Biochemist: How does a binder cover exposed aromatic rings and prolines while satisfying the charges and backbone groups among them? That is the problem on this Uma2 family endonuclease from Spirosoma.

The target is: MGSSSLQAMLVSLIHGFLFTHIDRKQYLLATNKSGIHLDKGNNLSNDIAIFDKSSGLTLTDKYFNIPPKIAIEVDVRIEPEEFSGKESGYVYEKTERLLEFGVDTVIWITTQPKKIFVATRTSPWLTQNWDATVPVLDDVHLNLAALLTEEGIEF

The starting minibinder, 88 residues long, is: NIEEAKKILEVIKRILENSEGLTIEDLEKLLIILESIIQELLKEIEKSGDKDERKELKELKRKARRQNFFVFFILSNKEDEEEEEKKQ

Co-folded model of the target and the binder:
């Protein structure tokens, strides 16, 4: 599936922000739908992922075989099928699979509705507006509305 | 306890089967209830020394989180609908 212009722009801006603010000596930032191998025949990908280099990460031409510490999904719309009698849809299922694999935090930036969904294994999942300050990693926080405003982008 | 949580989640499931009639206030109340249940289940999972009990608690927590997520998206959609109506 190709990305929309909005998705591509948001990924680029968020990646750029994270690239300049995380400790890149300790963390590896990956983008462009990086693949994650969960087990035999079970793979996922993320728009943006942050890996802890101390976790035994090996860069190859294969999918990642360890969980990212942080996984970020961008430009997700809530499809009507989410409400067709199922308790969950794509977002819920992917989030649970990532957390079960060992991801510490899964962040979804949705565009319909405009929200930020923050999921962890050890607490209730949280919903934030785009103008909220969201902790991502260590002391690095993302405020998407502020980032867009700084770039002169209306939303 | 486990049995109380099961009953509450079953009631919430039936409420959500007819979600069209739920107000924003109703949905916000459901989120509070579900978050409380999830917090209790997380505490009980940490305390449990029995393998079978822990497995049952984890399944119940997954059910509660699925409902919590569902309520969140219904609420967000209703909020967007109200914003769009104000623009018209």
């Amino acid at each position: 599936m190709g990305s929309s212009s909005l998705q591509a722009m948001l990924v680029s801006l968020i990646h750029g922000f994270l690239f300049t603010h995380i400790d890149r000596k300790q963390y590896l930032l990956a983008t462009n739908k990086s693949g994650i191998h969960l087990d035999k025949g079970n793979n996922l990908s993320n728009d943006i992922a942050i890996f802890d280099k101390s976790s035994g990460l090996t860069l190859t031409d294969k999918y990642f075989n360890i969980p990212p510490k942080i996984a970020i999904e961008v430009d997700v719309r809530i499809e009507p099928e989410e409400f067709s009698g199922k308790e969950s849809g794509y977002v819920y299922e992917k989030t649970e699979r990532l957390l079960e694999f060992g991801v510490d935090t899964v962040i979804w930036i949705t565009t319909q509705p405009k929200k930020i969904f923050v999921a962890t294994r050890t607490s209730p999942w949280l919903t934030q507006n785009w103008d909220a300050t969201v902790p991502v990693l260590d002391d690095v926080h993302l405020n998407l509305a502020a980032l867009l405003t700084e770039e002169g982008i209306e939303f | 306890n486990i049995e109380e949580a099961k009953k509450i989640l079953e009631v919430i499931k039936r409420i959500l089967e007819n979600s069209e009639g739920l107000t924003i206030e109703d949905l916000e109340k459901l989120l509070i209830i579900l978050e409380s249940i999830i917090q209790e289940l997380l505490k009980e999972i940490e305390k449990s020394g029995d393998k079978d009990e822990r497995k049952e608690l984890k399944e119940l927590k997954r059910k509660a989180r699925r409902q919590n997520f569902f309520v969140f998206f219904i609420l967000s959609n209703k909020e967007d609908e109200e914003e769009e109506e104000k623009k018209q």

Structural biologist: Every structure and binding verdict here is a prediction from a modeled interface, not a measurement. Initially, the binder's second helix lies against target Ser123 and Pro124, while its third presents four phenylalanines flanked by polar residues. Each variant is made from the best design so far and compared with it.

Biochemist: Consider F72R. Does it raise, lower, or preserve binding?

Structural biologist: It lowers predicted binding. Binder Phe72, in helix 3, rests against target Lys115 and Thr127, and with arginine there is no reliable bound arrangement. Losing the ring and putting a positive charge near a lysine may both hurt.

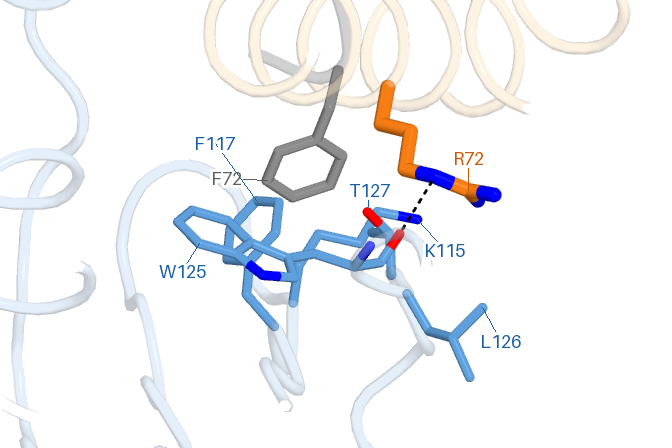
F72R is shown near target Lys115 and Thr127, with the old side chain gray, the new one orange and target residues blue. These views use one predicted model apiece and draw its polar contacts as dashes; some don't hold up in repeat predictions, and the text doesn't count them.

Biochemist: Does L42Y+R62Y+F70Y+F72A compromise binding relative to the starting design?

Structural biologist: Yes, it is predicted to. The original binder residues reach target Ser123, Tyr92, Glu100, Phe83, Lys115 and Thr127. The variant cannot be placed confidently, so removing binder Arg62's charge and Phe72's ring are only possible causes.

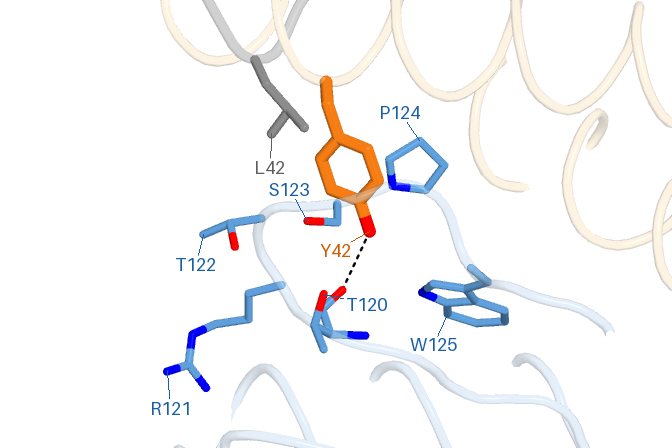
L42Y is shown beside target Thr122, Ser123 and Pro124.

Biochemist: Categorize L42M+F73D+I74L+S76V: affinity-enhancing, reducing, or neutral.

Structural biologist: Affinity-reducing, by prediction, with no trustworthy pose. Binder Phe73 lies against target Ile78 and Phe83, a greasy patch where aspartate would probably be costly to bury, although the other three substitutions may contribute.

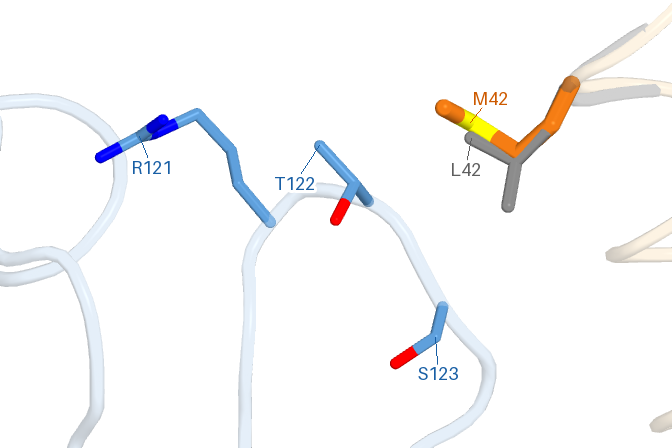
L42M is shown near target Arg121, Thr122 and Ser123, with the variant laid onto the earlier design's pose.

Biochemist: Would R62H+F70N+F73Y bind better or worse than the starting design?

Structural biologist: Neither; it is predicted to be about the same and is not kept. Binder His62 hydrogen-bonds to target Tyr92 but lacks arginine's salt bridge to Glu100. Binder Asn70 only grazes target Phe83, while Tyr73 stays against that ring. The lost contacts seem dispensable or compensated.

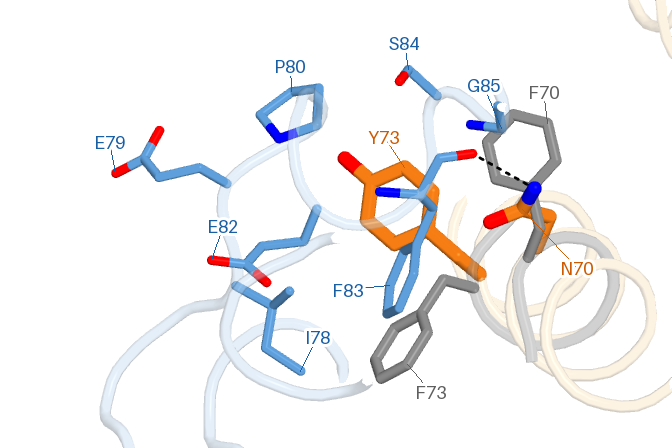
F73Y and F70N are shown with target Ile78, Pro80 and Phe83.

Biochemist: After F69M+F73V, does the binder hold on more or less avidly?

Structural biologist: More avidly, the model suggests, making this the best design so far. In helix 3, Phe69 touched target Val91 and Phe117; methionine reaches Phe83, Phe117 and Trp125. Binder Val73 keeps target Ile78 and Phe83 and adds Pro80, while binder Arg66 gains a hydrogen bond to the Phe83 backbone. A flexible chain and a smaller neighbor may together let the helix settle better.

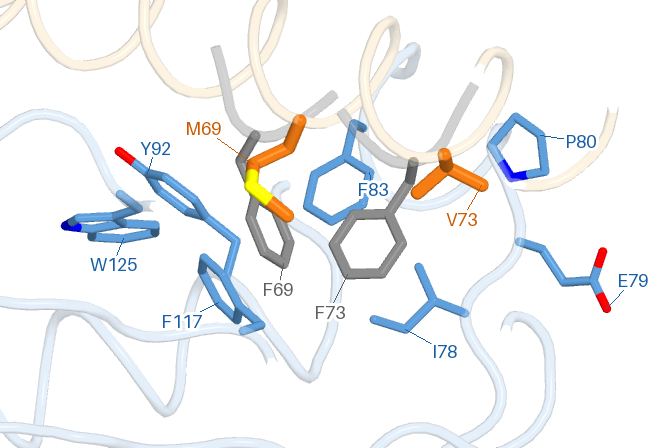
F69M and F73V are shown among target Ile78, Pro80, Phe83, Phe117 and Trp125.

Biochemist: Should I expect L42F+R65K to boost binding?

Structural biologist: No, expect a steep decline. Binder Arg65 pairs with target Glu96, hydrogen-bonds to the backbone of Arg121 and Ser123, and lies on Trp125. Lysine may not reproduce that network, and phenylalanine may crowd binder Leu42's place beside target Thr122 and Ser123. Without a dependable pose, both ideas remain guesses.

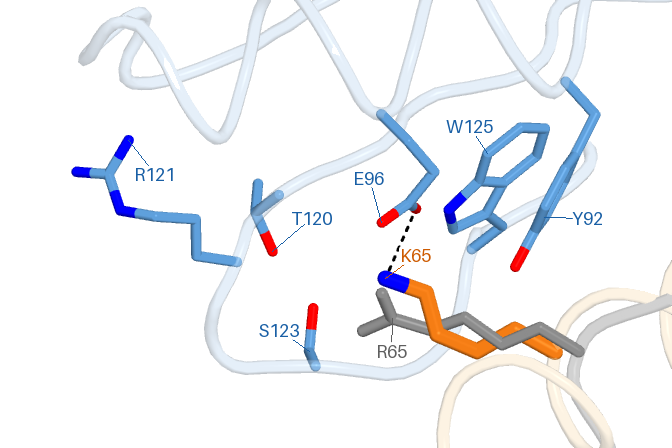
R65K is shown with target Glu96, Arg121, Ser123 and Trp125.

Biochemist: Consider L42F+R62K+F72L. Does binding rise, fall, or hold?

Structural biologist: Predicted binding falls, and the docking is again uncertain. Binder Arg62 had been hydrogen-bonding to target Ser88. Added bulk at binder position 42 and loss of the ring at 72 are recurring suspects, but neither is isolated here.

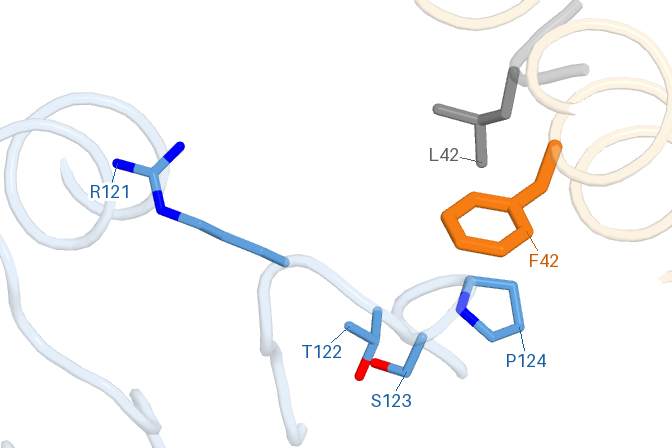
L42F is shown against the target loop from Arg121 to Pro124.

Biochemist: Does K13E+S19Y+E20K+N77Y compromise binding?

Structural biologist: No, it is a predicted improvement, and all four carry forward. Binder Asn77 in helix 3 scarcely reached the target; tyrosine covers target Pro80, Gln112 and Pro113 and hydrogen-bonds to Glu79 and the Ile78 backbone. In a binder loop, Tyr19 newly meets target Pro80 and hydrogen-bonds to Glu81. Binder Glu13 and Lys20 make little or no contact, so the tyrosines probably matter most, offering rings to prolines and hydroxyls to polar neighbors.

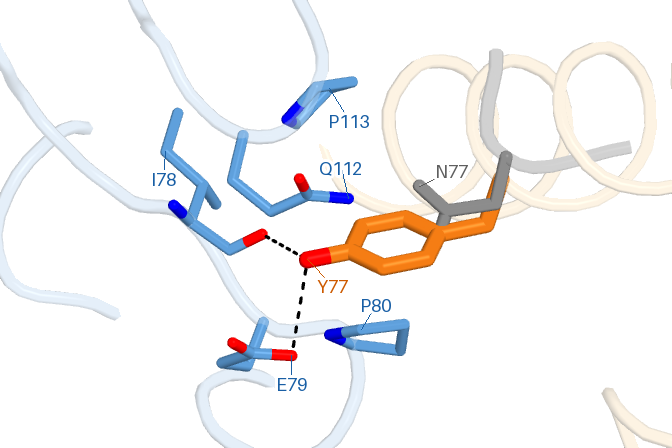
N77Y is shown with target Ile78, Glu79, Pro80, Gln112 and Pro113.

Biochemist: How would you categorize the effect of L42N+R65N+V73L on affinity?

Structural biologist: Strongly reducing, in the prediction. Binder Asn65 keeps target Trp125 but loses arginine's hydrogen bonds to the backbone of Thr120, Arg121 and Ser123. Binder Asn42 trades nonpolar packing for a bond to the target's Thr122 backbone. Binder Leu73 additionally reaches target Pro113 and Phe117, so new contacts alone do not guarantee a better design.

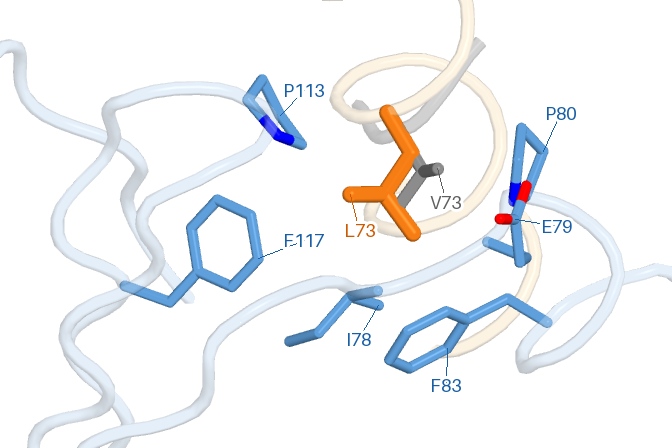
V73L is shown among target Ile78, Phe83, Pro113 and Phe117.

Biochemist: Would Y19H+S76E bind better or worse than the best design so far?

Structural biologist: Far worse, as modeled. Binder His19 lets go of target Pro80 and Glu81. Binder Glu76 forms a salt bridge with target Lys115, but the binder's own Glu79 loses that partner, and its Tyr77 loses target Ile78 and Pro113. The new charge may displace existing interactions.

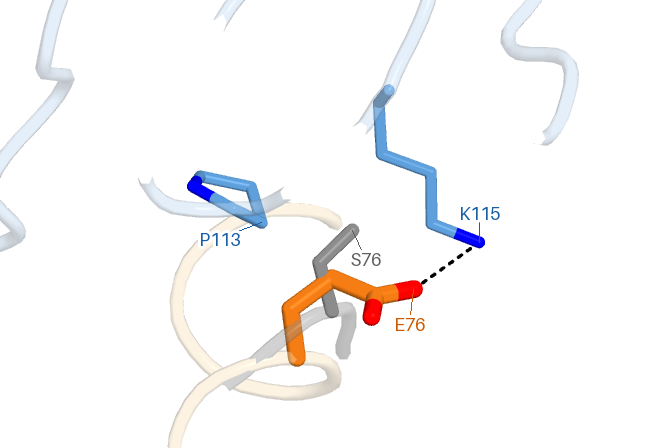
S76E is shown beside target Pro113 and Lys115.

Biochemist: After K61M+F70R, is binding more or less avid?

Structural biologist: Apparently neither; predicted binding is unchanged, and the pair is not kept. Binder Lys61 hardly touched the target, and methionine makes no lasting contact. Binder Arg70 keeps target Phe83 while losing Pro80, again suggesting that position 70 need not be aromatic.

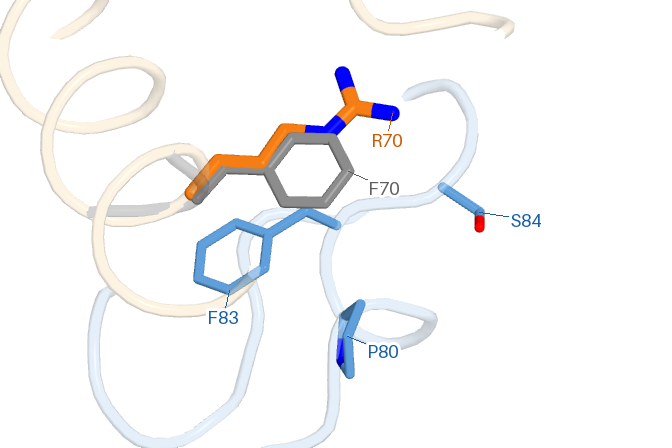
F70R is shown with target Pro80, Phe83 and Ser84.

Biochemist: Should I expect a boost from R62Y+R65Q?

Structural biologist: No, expect a decline. Binder Tyr62 leans on target Tyr92 and Glu96 but forfeits the Glu100 salt bridge. Binder Gln65 keeps target Trp125 without bonding to the adjacent backbone. Farther along, binder Ser76 and Glu79 lose target Lys115. The added packing apparently cannot repay these losses.

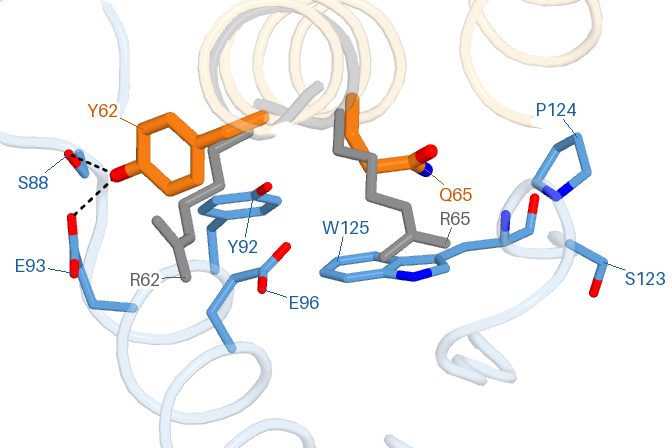
R65Q and R62Y are shown near target Tyr92, Glu96 and Trp125.

Biochemist: Consider E35N+Q39E+L42M+S76L. Does it raise, lower, or preserve binding?

Structural biologist: It sharply lowers predicted binding. Three substitutions alter the helix 2 face that meets target Thr122 through Pro124, and the fourth enlarges a small residue beside target Pro113 and Lys115. No credible pose emerges, so contacts cannot identify the cause.

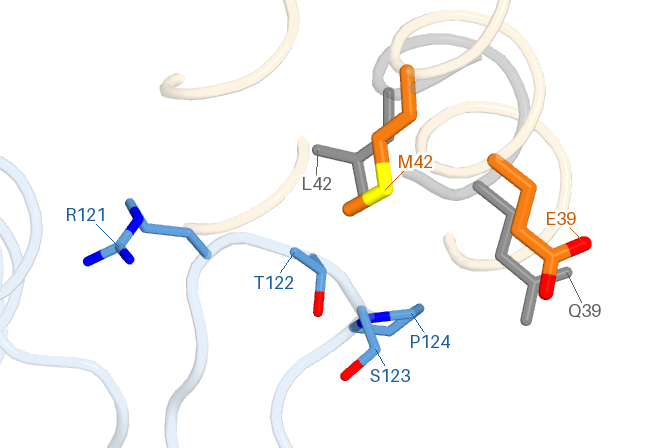
L42M and Q39E are shown along target Arg121 to Pro124.

Biochemist: Does I38L+R62G+Y77E+D80L compromise binding?

Structural biologist: Yes, according to the prediction. Binder Glu77 only brushes target Pro80, giving up tyrosine's network, and binder Gly62 loses the bonds to target Tyr92 and Glu100. Those losses seem the likeliest causes. Binder Leu38 still meets target Pro124, while binder Leu80 finds no stable partner.

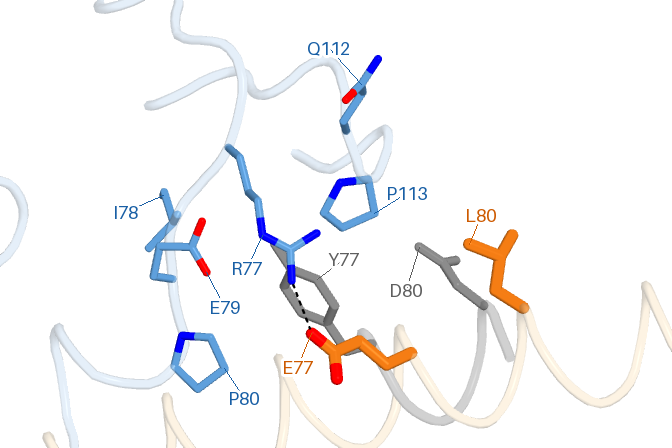
Y77E and D80L are shown near target Pro80, Gln112 and Pro113.

Biochemist: Categorize E35A+R62K+R65N+K87N: enhancing, reducing, or neutral.

Structural biologist: Affinity-enhancing, as computed, and all four are kept. Binder Ala35 still touches target Pro124, binder Lys62 preserves the bonds to target Tyr92 and Glu100, and binder Asn87 has no steady contact. Binder Asn65 stays on target Trp125 and exchanges arginine's backbone bonds for a hydrogen bond to Glu96. Binder Asn68 gains a bond to the Trp125 backbone, and Phe72 reaches target Leu126. R65N also appeared in a much poorer variant, so the accompanying substitutions evidently matter.

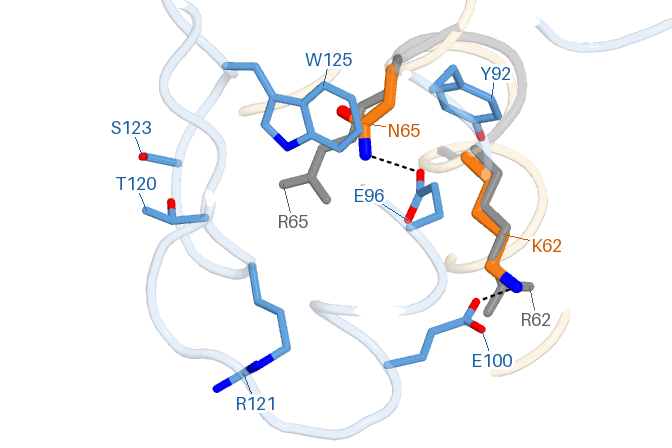
R65N and R62K are shown with target Tyr92, Glu96, Glu100 and Trp125.

Biochemist: Would D80M bind better or worse than the best design so far?

Structural biologist: Better, by prediction, and it carries forward. Binder Asp80, late in helix 3, only skimmed target Gln112 and Pro113, whereas methionine settles against both. A flexible, uncharged chain seems to suit this edge. Leucine made no such contact, perhaps because of its branching or its accompanying substitutions.

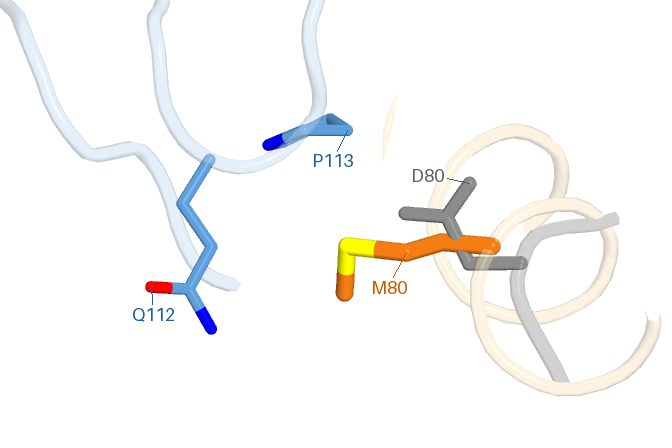
D80M is shown beside target Gln112 and Pro113.

Biochemist: After Q39V+N68T+S76A, is binding more or less avid?

Structural biologist: More avid, the model suggests, and all three are kept. Their partners stay the same: binder Val39 meets target Pro124, binder Thr68 grazes target Trp125, and binder Ala76 meets target Pro113 and Lys115. Binder Phe72 adds Trp125. Less polar side chains may suit the prolines, but the contacts do not clearly explain the gain.

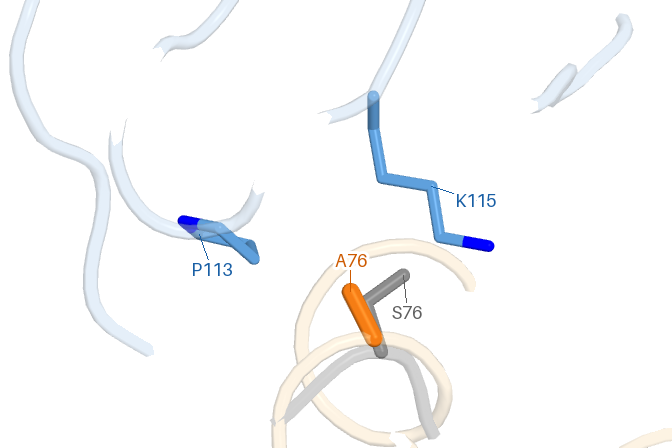
S76A is shown beside target Pro113 and Lys115.

Biochemist: Which design is best overall?

Structural biologist: That last variant, which is predicted to bind far better than the start.

Its sequence is: NIEEAKKILEVIERILENYKGLTIEDLEKLLIILASIIVELLKEIEKSGDKDERKELKELKKKANRQTMFVFVILAYKEMEEEEEKNQ

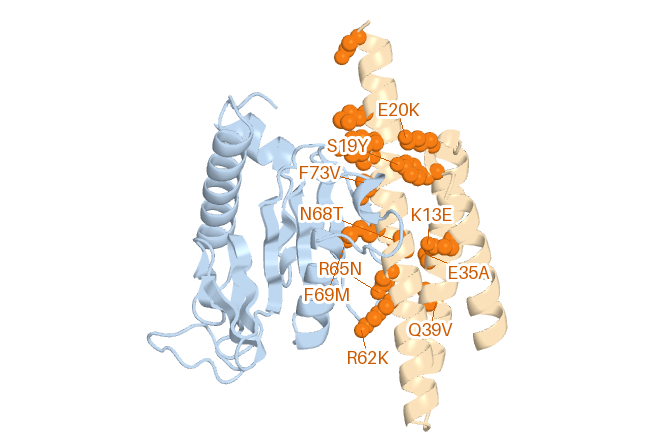
The final complex is shown with the target pale blue, the binder pale orange and side chains that differ from the start as orange spheres.

Biochemist: What does this target want from a binder?

Structural biologist: The predictions favor a nonpolar center on helix 3: flexible Met69 among the target's aromatic rings, compact Val73 by target Ile78 and Pro80, and aromatic Phe72 along target Trp125 to Thr127. Around it, they favor binder Tyr19 and Tyr77 on target Pro80, and small Ala76 and flexible Met80 on target Pro113. On helix 2, aliphatic residues at 35, 38, 39 and 42 follow the target loop around Pro124.

The favored polar contacts pair a positive residue at binder 62 with target Glu100, binder Asn65 with target Glu96, binder Arg66 with the target backbone, and binder Glu79 with target Lys115. Binder position 70 looks tolerant.

The predictions argue against replacing binder Phe72, Leu42 or either of those tyrosines, putting aspartate at 73, or enlarging 76. Only F72R and D80M stand alone, so the other preferences are inferred from combinations and modeled contacts.